Tuning a minibinder against a long-chain-alcohol dehydrogenase

The target was long-chain-alcohol dehydrogenase 2 from a Marinilabiliales bacterium, possibly just one domain of it.

Target sequence: MRARIMYAATCALNELTMFGRKGGDWGVHGLGHVFSFLYGIPHGATLSAIYPAWMRHIATRDEARITEFGKAVFGVAGVDKTIEQTMKMFSSFLSPVSLSDLKIGNFDEEKVIEAMVKSGATGYHYGLNEEDFRAILGYMKV

Starting 79-residue minibinder: GRKKMKRELLNILIKIAKLIESPYRDEAAQFLEVLLYAMRFFSKEERREIAEGFAKELGTSAEKTFKALLKAVEEEKNQ

Co-folded model of the target and the binder:
Amino acid sequence: MRARIMYAATCALNELTMFGRKGGDWGVHGLGHVFSFLYGIPHGATLSAIYPAWMRHIATRDEARITEFGKAVFGVAGVDKTIEQTMKMFSSFLSPVSLSDLKIGNFDEEKVIEAMVKSGATGYHYGLNEEDFRAILGYMKV
Amino acid sequence: GRKKMKRELLNILIKIAKLIESPYRDEAAQFLEVLLYAMRFFSKEERREIAEGFAKELGTSAEKTFKALLKAVEEEKNQ
């Protein structure tokens, strides 16, 4: 039952994303999978908790991607406002936006980093490495 | 309140889905997953209303996919 539901959801998401394959990074998805695997957190909650931190980190390399997203979705200018509006939106729907919001009772950062490296959660576009994972986790603590 | 949250969710779902022709398409798909997770707070009837509004605004190309996602979320909640 649960495996079939997960498969159907994956197929549905793939149809929505099929035309953007060449432009997609998927790094946040890979990072979220690690949290789901290690701590049993629902996938949507992992994404909302990671995205603001991922945006903060990626903006150091590709500010335009973040600011263009913020303008298109929220009508705001700049990285800070884009991230602020993203967090506000997720919070308004009661989705976690930080590591503490995930309420992981026995969080082991080194184990998470190890799993991210081993699973290859690099993303297709930015090629995230261990230093990047640490930076993103650091941004999630705020 | 709840009525405002439902309308805001529909509006942002539509905006995110319209990024399908942009480099942010995979972010859009993953944001949709976050927003669909938030739908667990709505009744079965309210979820159907949101899905119908989404499908009506974006046409049939996304309708089947969105309805399948809502069904999977509903079935998971009932487990």

All structures and effects described here came from computation, not from experiment.

The starting binder lay against a largely helical surface. Its first helix ran along target Phe93, Met89 and Val73, and the following loop placed Tyr24 against target Arg65, Glu68 and Phe69. From the second helix, Glu27 formed a salt bridge with target Arg65, Phe31 nestled among aromatic and methionine side chains, and Val34 and Tyr37 covered the stretch around target Gly44 and Leu47. The fourth helix rested on the target's N-terminal region.

1. Glu27Pro ranked lower than the starting design. Binder Glu27 had leaned on target Tyr51 as well as pairing with target Arg65, and the mutant could not be placed reliably. Proline has neither a charge nor a backbone NH, so it may have cost the salt bridge and disturbed the start of the second helix.

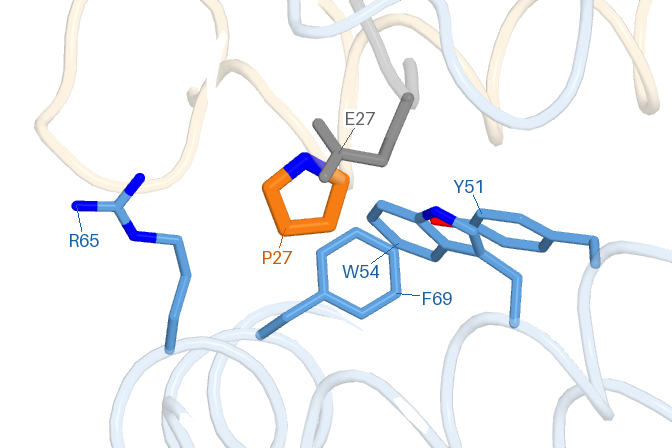
Glu27Pro near target Tyr51, Arg65 and Phe69, with the old side chain in gray, the new one in orange and target residues in blue. These views use one predicted model apiece and draw its polar contacts as dashes; some don't hold up in repeat predictions, and the text doesn't count them.

2. Ala38Met left the ranking about level, and the starting design stayed the current lead. Alanine had touched target Phe93, while the longer methionine also reached target Phe90. The binder shifted, however, and its Tyr24 left target Phe69, so gains and losses may have cancelled.

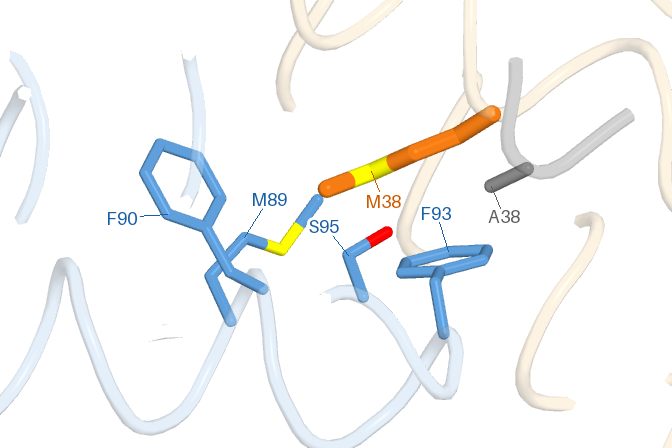
Ala38Met beside target Met89, Phe90 and Phe93.

3. Ile16Leu was predicted to boost binding greatly and became the current lead. Both side chains contacted target Val73, but the binder resettled, bringing its Phe31 against target Phe74 while giving up backbone hydrogen bonds to target Trp26 and His29. Leucine branches farther from the backbone and suits helices better, which may have allowed a snugger fit.

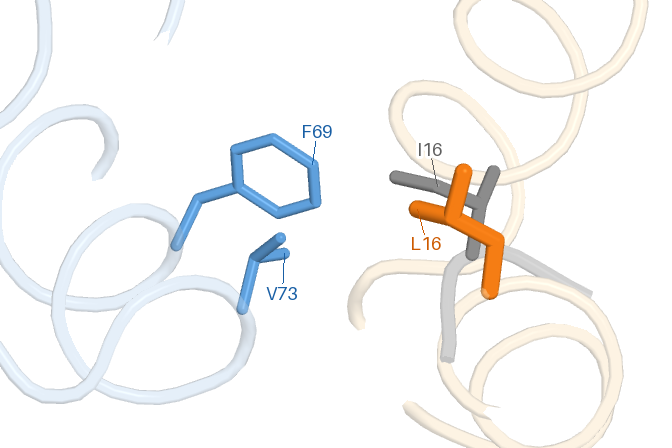
Ile16Leu with target Phe69 and Val73.

4. The calculation disfavored Lys18Glu, which was dropped. Neither side chain had a lasting contact with the target. Elsewhere, binder Glu33 picked up target Thr17 and binder Arg25 lost target Phe19, changes that do not clearly explain the result.

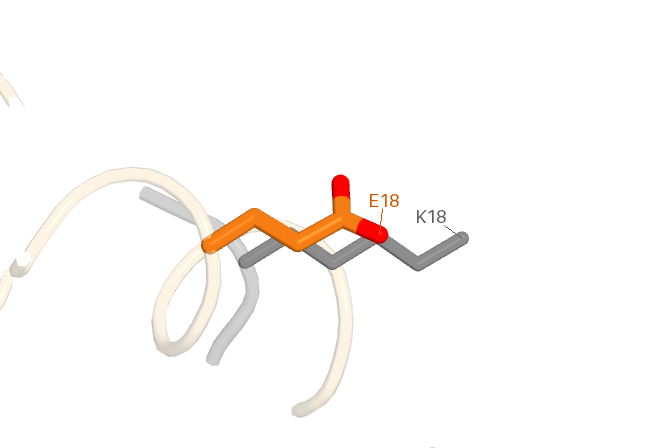
Lys18Glu, with no target residue near enough to show.

5. Leu9Phe + Glu27Pro ranked far lower than the current lead. Phenylalanine kept leucine's contact with target Phe93. Proline sat against target Arg65 and Phe69 and made a backbone hydrogen bond to target Tyr51, but the salt bridge was gone, as was the bond from binder Pro23's backbone to that arginine. Those losses are plausible causes, though the paired mutations leave room for doubt.

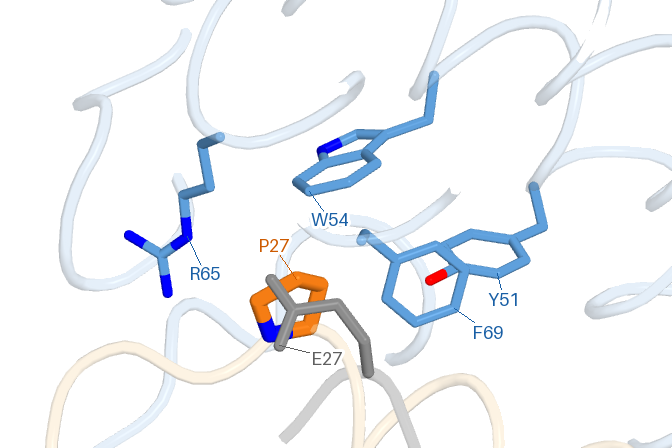
Glu27Pro among target Tyr51, Trp54, Arg65 and Phe69.

6. Glu27Pro alone, now on the Ile16Leu background, was predicted to diminish binding sharply. The glutamate had paired with target Arg65 and rested on target Phe69, and without it no dependable pose emerged. Proline was thus sufficient for a drop as large as the previous candidate's.

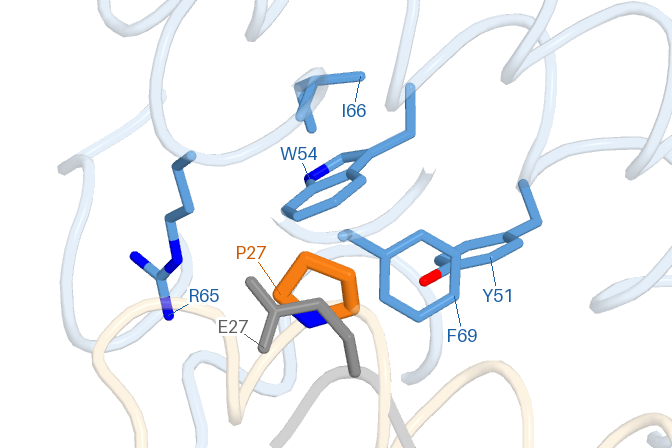
Glu27Pro facing target Tyr51, Arg65, Ile66 and Phe69.

7. Tyr24Gly + Glu75Asp was strongly disfavored by the calculation. Binder Tyr24 had spread over target Arg65, Glu68, Phe69 and Ala72 and hydrogen-bonded to Glu68, whereas binder Glu75 had no regular partner. The mutant's placement was uncertain. Trading a well-seated ring for flexible glycine is the likelier cause, but it was not tested separately.

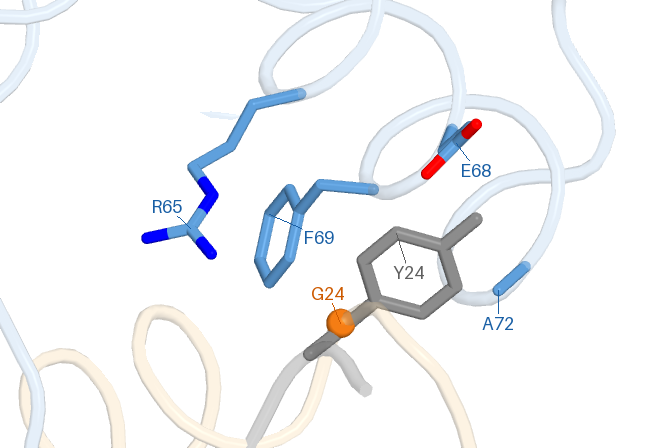
Tyr24Gly against target Arg65, Glu68, Phe69 and Ala72.

8. With Lys4Glu, the design ranked lower. This position made no consistent target contact before or after, and binder Arg25 again came away from target Phe19. As with Lys18Glu, reversing a charge on the first helix may have acted indirectly, but the contacts offer no clear mechanism.

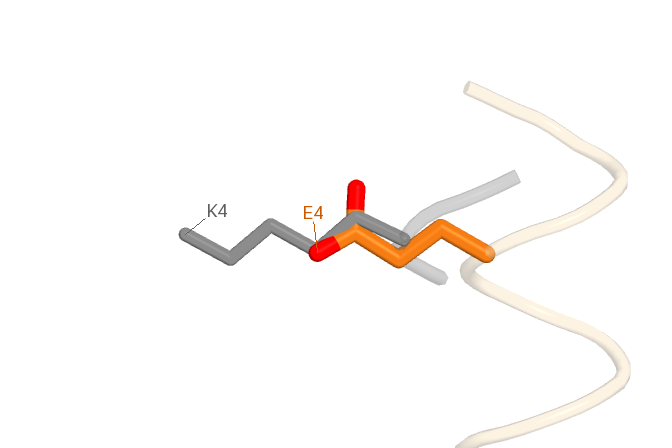
Lys4Glu, with no target residue within drawing range.

9. Leu69Arg was predicted to diminish binding by a wide margin. This leucine on the binder's fourth helix had packed against target Leu16, and arginine found no stable partner. A long, charged side chain was probably a poor match for that nonpolar spot.

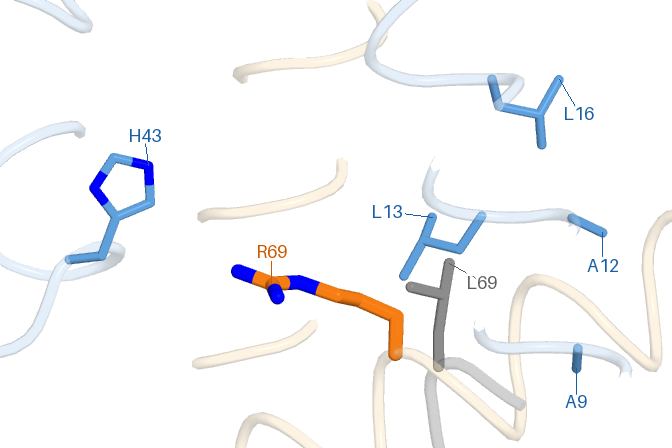
Leu69Arg near target Ala9, Ala12, Leu13 and Leu16.

10. Leu16Gln + Ala28Arg ranked far lower. Binder Leu16 had covered target Val73, binder Ala28 had only grazed target Phe69, and the double mutant had no convincing pose. A polar amide at the first site or a bulky charge at the second could have upset the hydrophobic packing.

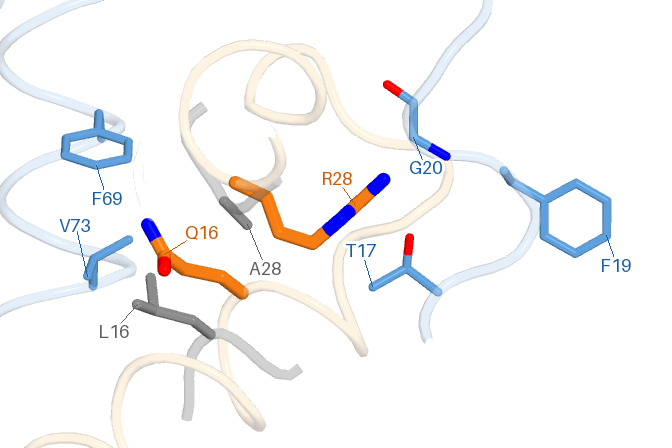
Leu16Gln + Ala28Arg with target Phe19, Phe69 and Val73.

11. The calculation favored Leu9Phe + Glu63Met, which became the current lead. Binder Phe9 took over leucine's contact with target Phe93, while position 63 remained without a steady partner. The pose moved, with binder Asp26 and Gln30 settling on target Trp26 and binder Phe31 reaching target Met55. Ring-to-ring packing may have helped, but neither mutation can take the credit alone.

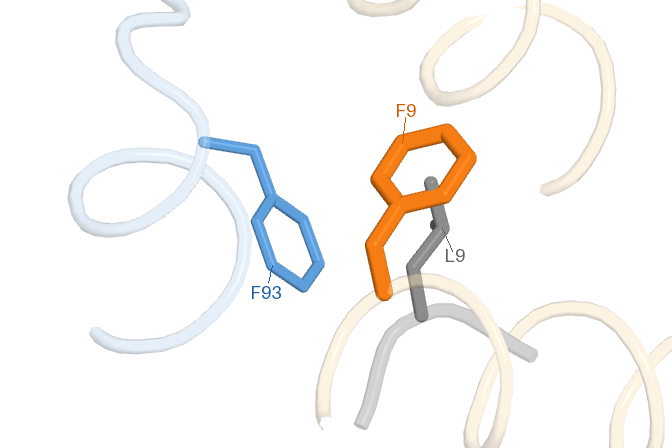
Leu9Phe next to target Phe93.

12. Pro23Glu + Glu27Pro was predicted to diminish binding substantially. Position 23 kept its backbone hydrogen bond to target Arg65, but the new glutamate did not replace the salt bridge lost at position 27. Proline again hydrogen-bonded through its backbone to target Tyr51, and the binder slid, taking its Leu16 off target Val73 and its Ile12 off target Phe93.

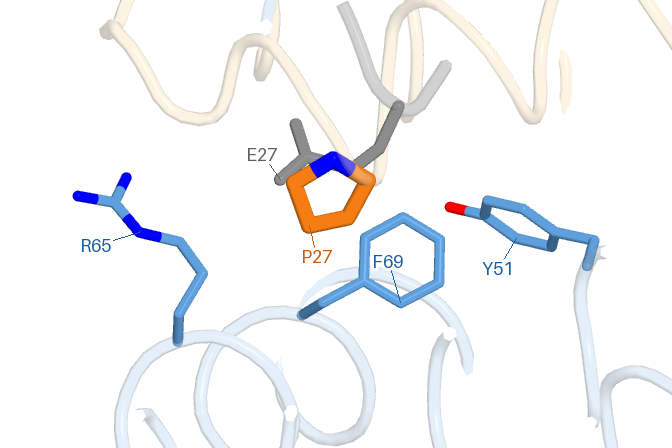
Glu27Pro with target Tyr51, Arg65 and Phe69.

13. Ile12Thr + Ala68Glu ranked about even with the current lead and was not carried forward. Threonine, branched like isoleucine but smaller and more polar, still met target Met89 and Phe93. Binder position 68 had no persistent contact either way. A shift in pose exchanged packing on target Trp26 for packing on target Gly20 and His29, perhaps an even trade.

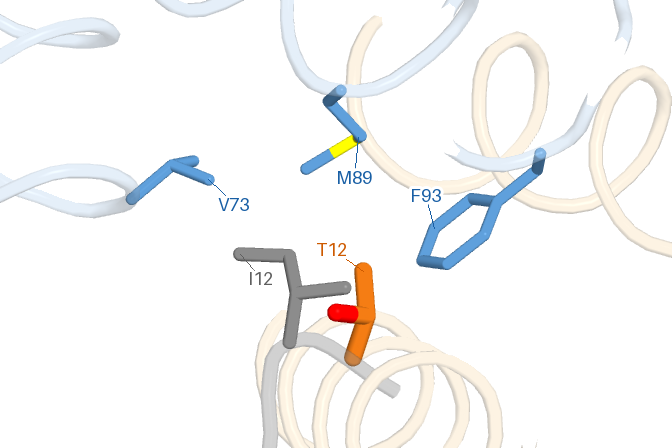
Ile12Thr beside target Val73, Met89 and Phe93.

14. Glu27Pro by itself, applied to the current lead, was heavily disfavored. Proline held on to target Phe69 but not Arg65, and the shifted pose brought binder Ala38 onto target Phe93. Nonpolar contact apparently could not make up for the missing charge pair, the altered backbone, or both.

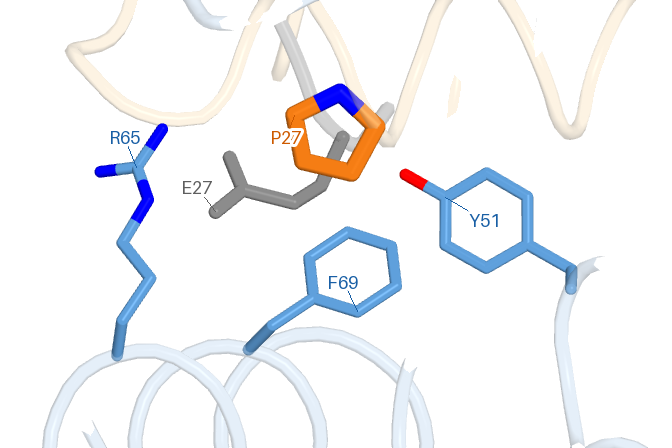
Glu27Pro alongside target Tyr51, Arg65 and Phe69.

15. Leu32Phe + Ala68Glu ranked far lower. Binder Leu32 had no steady target contact, whereas phenylalanine reached target Leu16, and position 68 still had no partner. Binder Thr65 gained a hydrogen bond to target Glu15, while binder Tyr37 lost target Ser95. The added contacts brought no net predicted benefit.

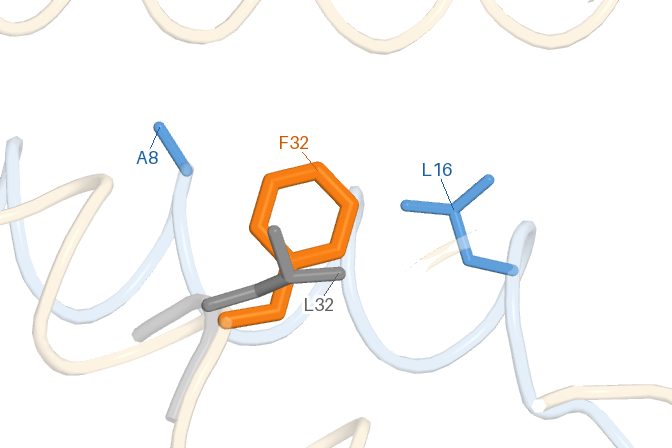
Leu32Phe near target Ala8 and Leu16.

16. On its own, Leu32Phe was also predicted to diminish binding greatly, so it needed no help from Ala68Glu. This time the ring, like leucine, made no lasting target contact, and binder Tyr37 again lost target Ser95. The extra bulk may have strained the binder's own packing, though the contacts leave this unresolved.

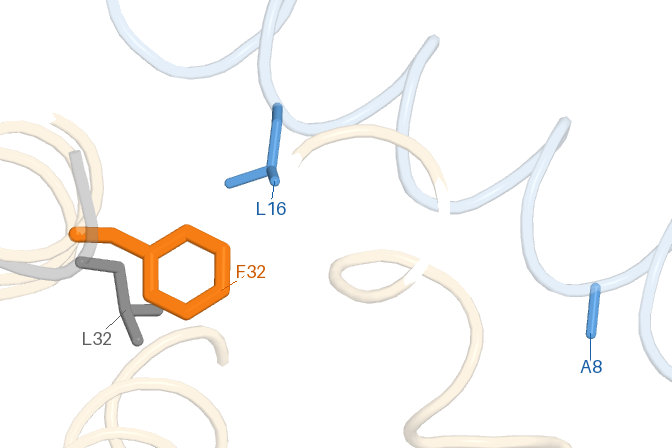
Leu32Phe as a single mutation, with target Ala8 and Leu16.

17. The calculation strongly disfavored Phe31Gln + Ala38Ile. Binder Phe31 had filled a pocket lined by target Tyr51, Met55, Phe69, Phe74, Thr86, Met89 and Phe90, while binder Ala38 had just brushed target Phe93 and Ser95. The mutant could not be docked with confidence. Since methionine had been tolerated at position 38, polar glutamine in the greasy pocket is the stronger suspect, although branched isoleucine could also have contributed.

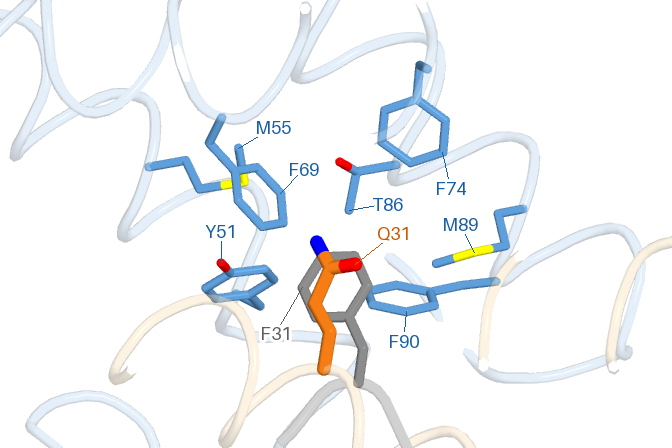
Phe31Gln amid target Tyr51, Met55, Phe69, Phe74, Met89 and Phe90.

18. Ile20Leu + Glu21Ala made little difference to the ranking and was not kept. Neither original side chain had engaged the target consistently. Binder Leu20 reached target Leu13 and Leu16, while Ala21 stayed clear. As with Ala38Met, more hydrophobic contact did not translate into a higher rank.

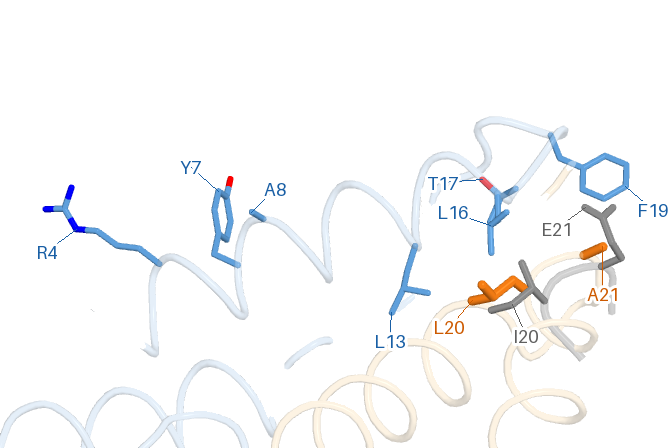
Ile20Leu + Glu21Ala near target Leu13, Leu16, Thr17 and Phe19.

The best design was candidate 11, carrying Leu9Phe + Ile16Leu + Glu63Met. It ranked far higher than the start, and its interface was modelled with confidence.

Final sequence: GRKKMKREFLNILIKLAKLIESPYRDEAAQFLEVLLYAMRFFSKEERREIAEGFAKELGTSAMKTFKALLKAVEEEKNQ

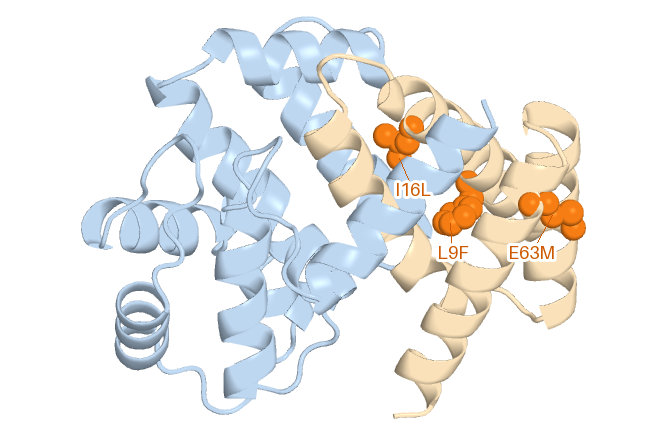
The final complex, with the target in pale blue, the binder in pale orange and the side chains changed from the start as orange spheres.

For this target, the predictions favor a hydrophobic center with a charged anchor beside it. On the binder, that means an aromatic ring at position 31 for the pocket around target Phe69 and Phe90, leucine at 16 against target Val73, and leucine at 69 against the target's N-terminal region. Binder Glu27 supplies the salt bridge to target Arg65, with binder Tyr24 lying across the same patch. Binder Phe9 on target Phe93 was favored in company with Met63, while binder Val34 and Tyr37 extend the interface but were never varied.

The calculations argue against proline at binder position 27, phenylalanine at 32, arginine at 69 and glutamate at 4 or 18. Less certainly, because these came in pairs, they also discourage glycine at 24 and polar side chains at 16 or 31. Simply adding contacts was not enough, and the largest predicted gain came from a subtle change in the shape of a side chain already at the interface.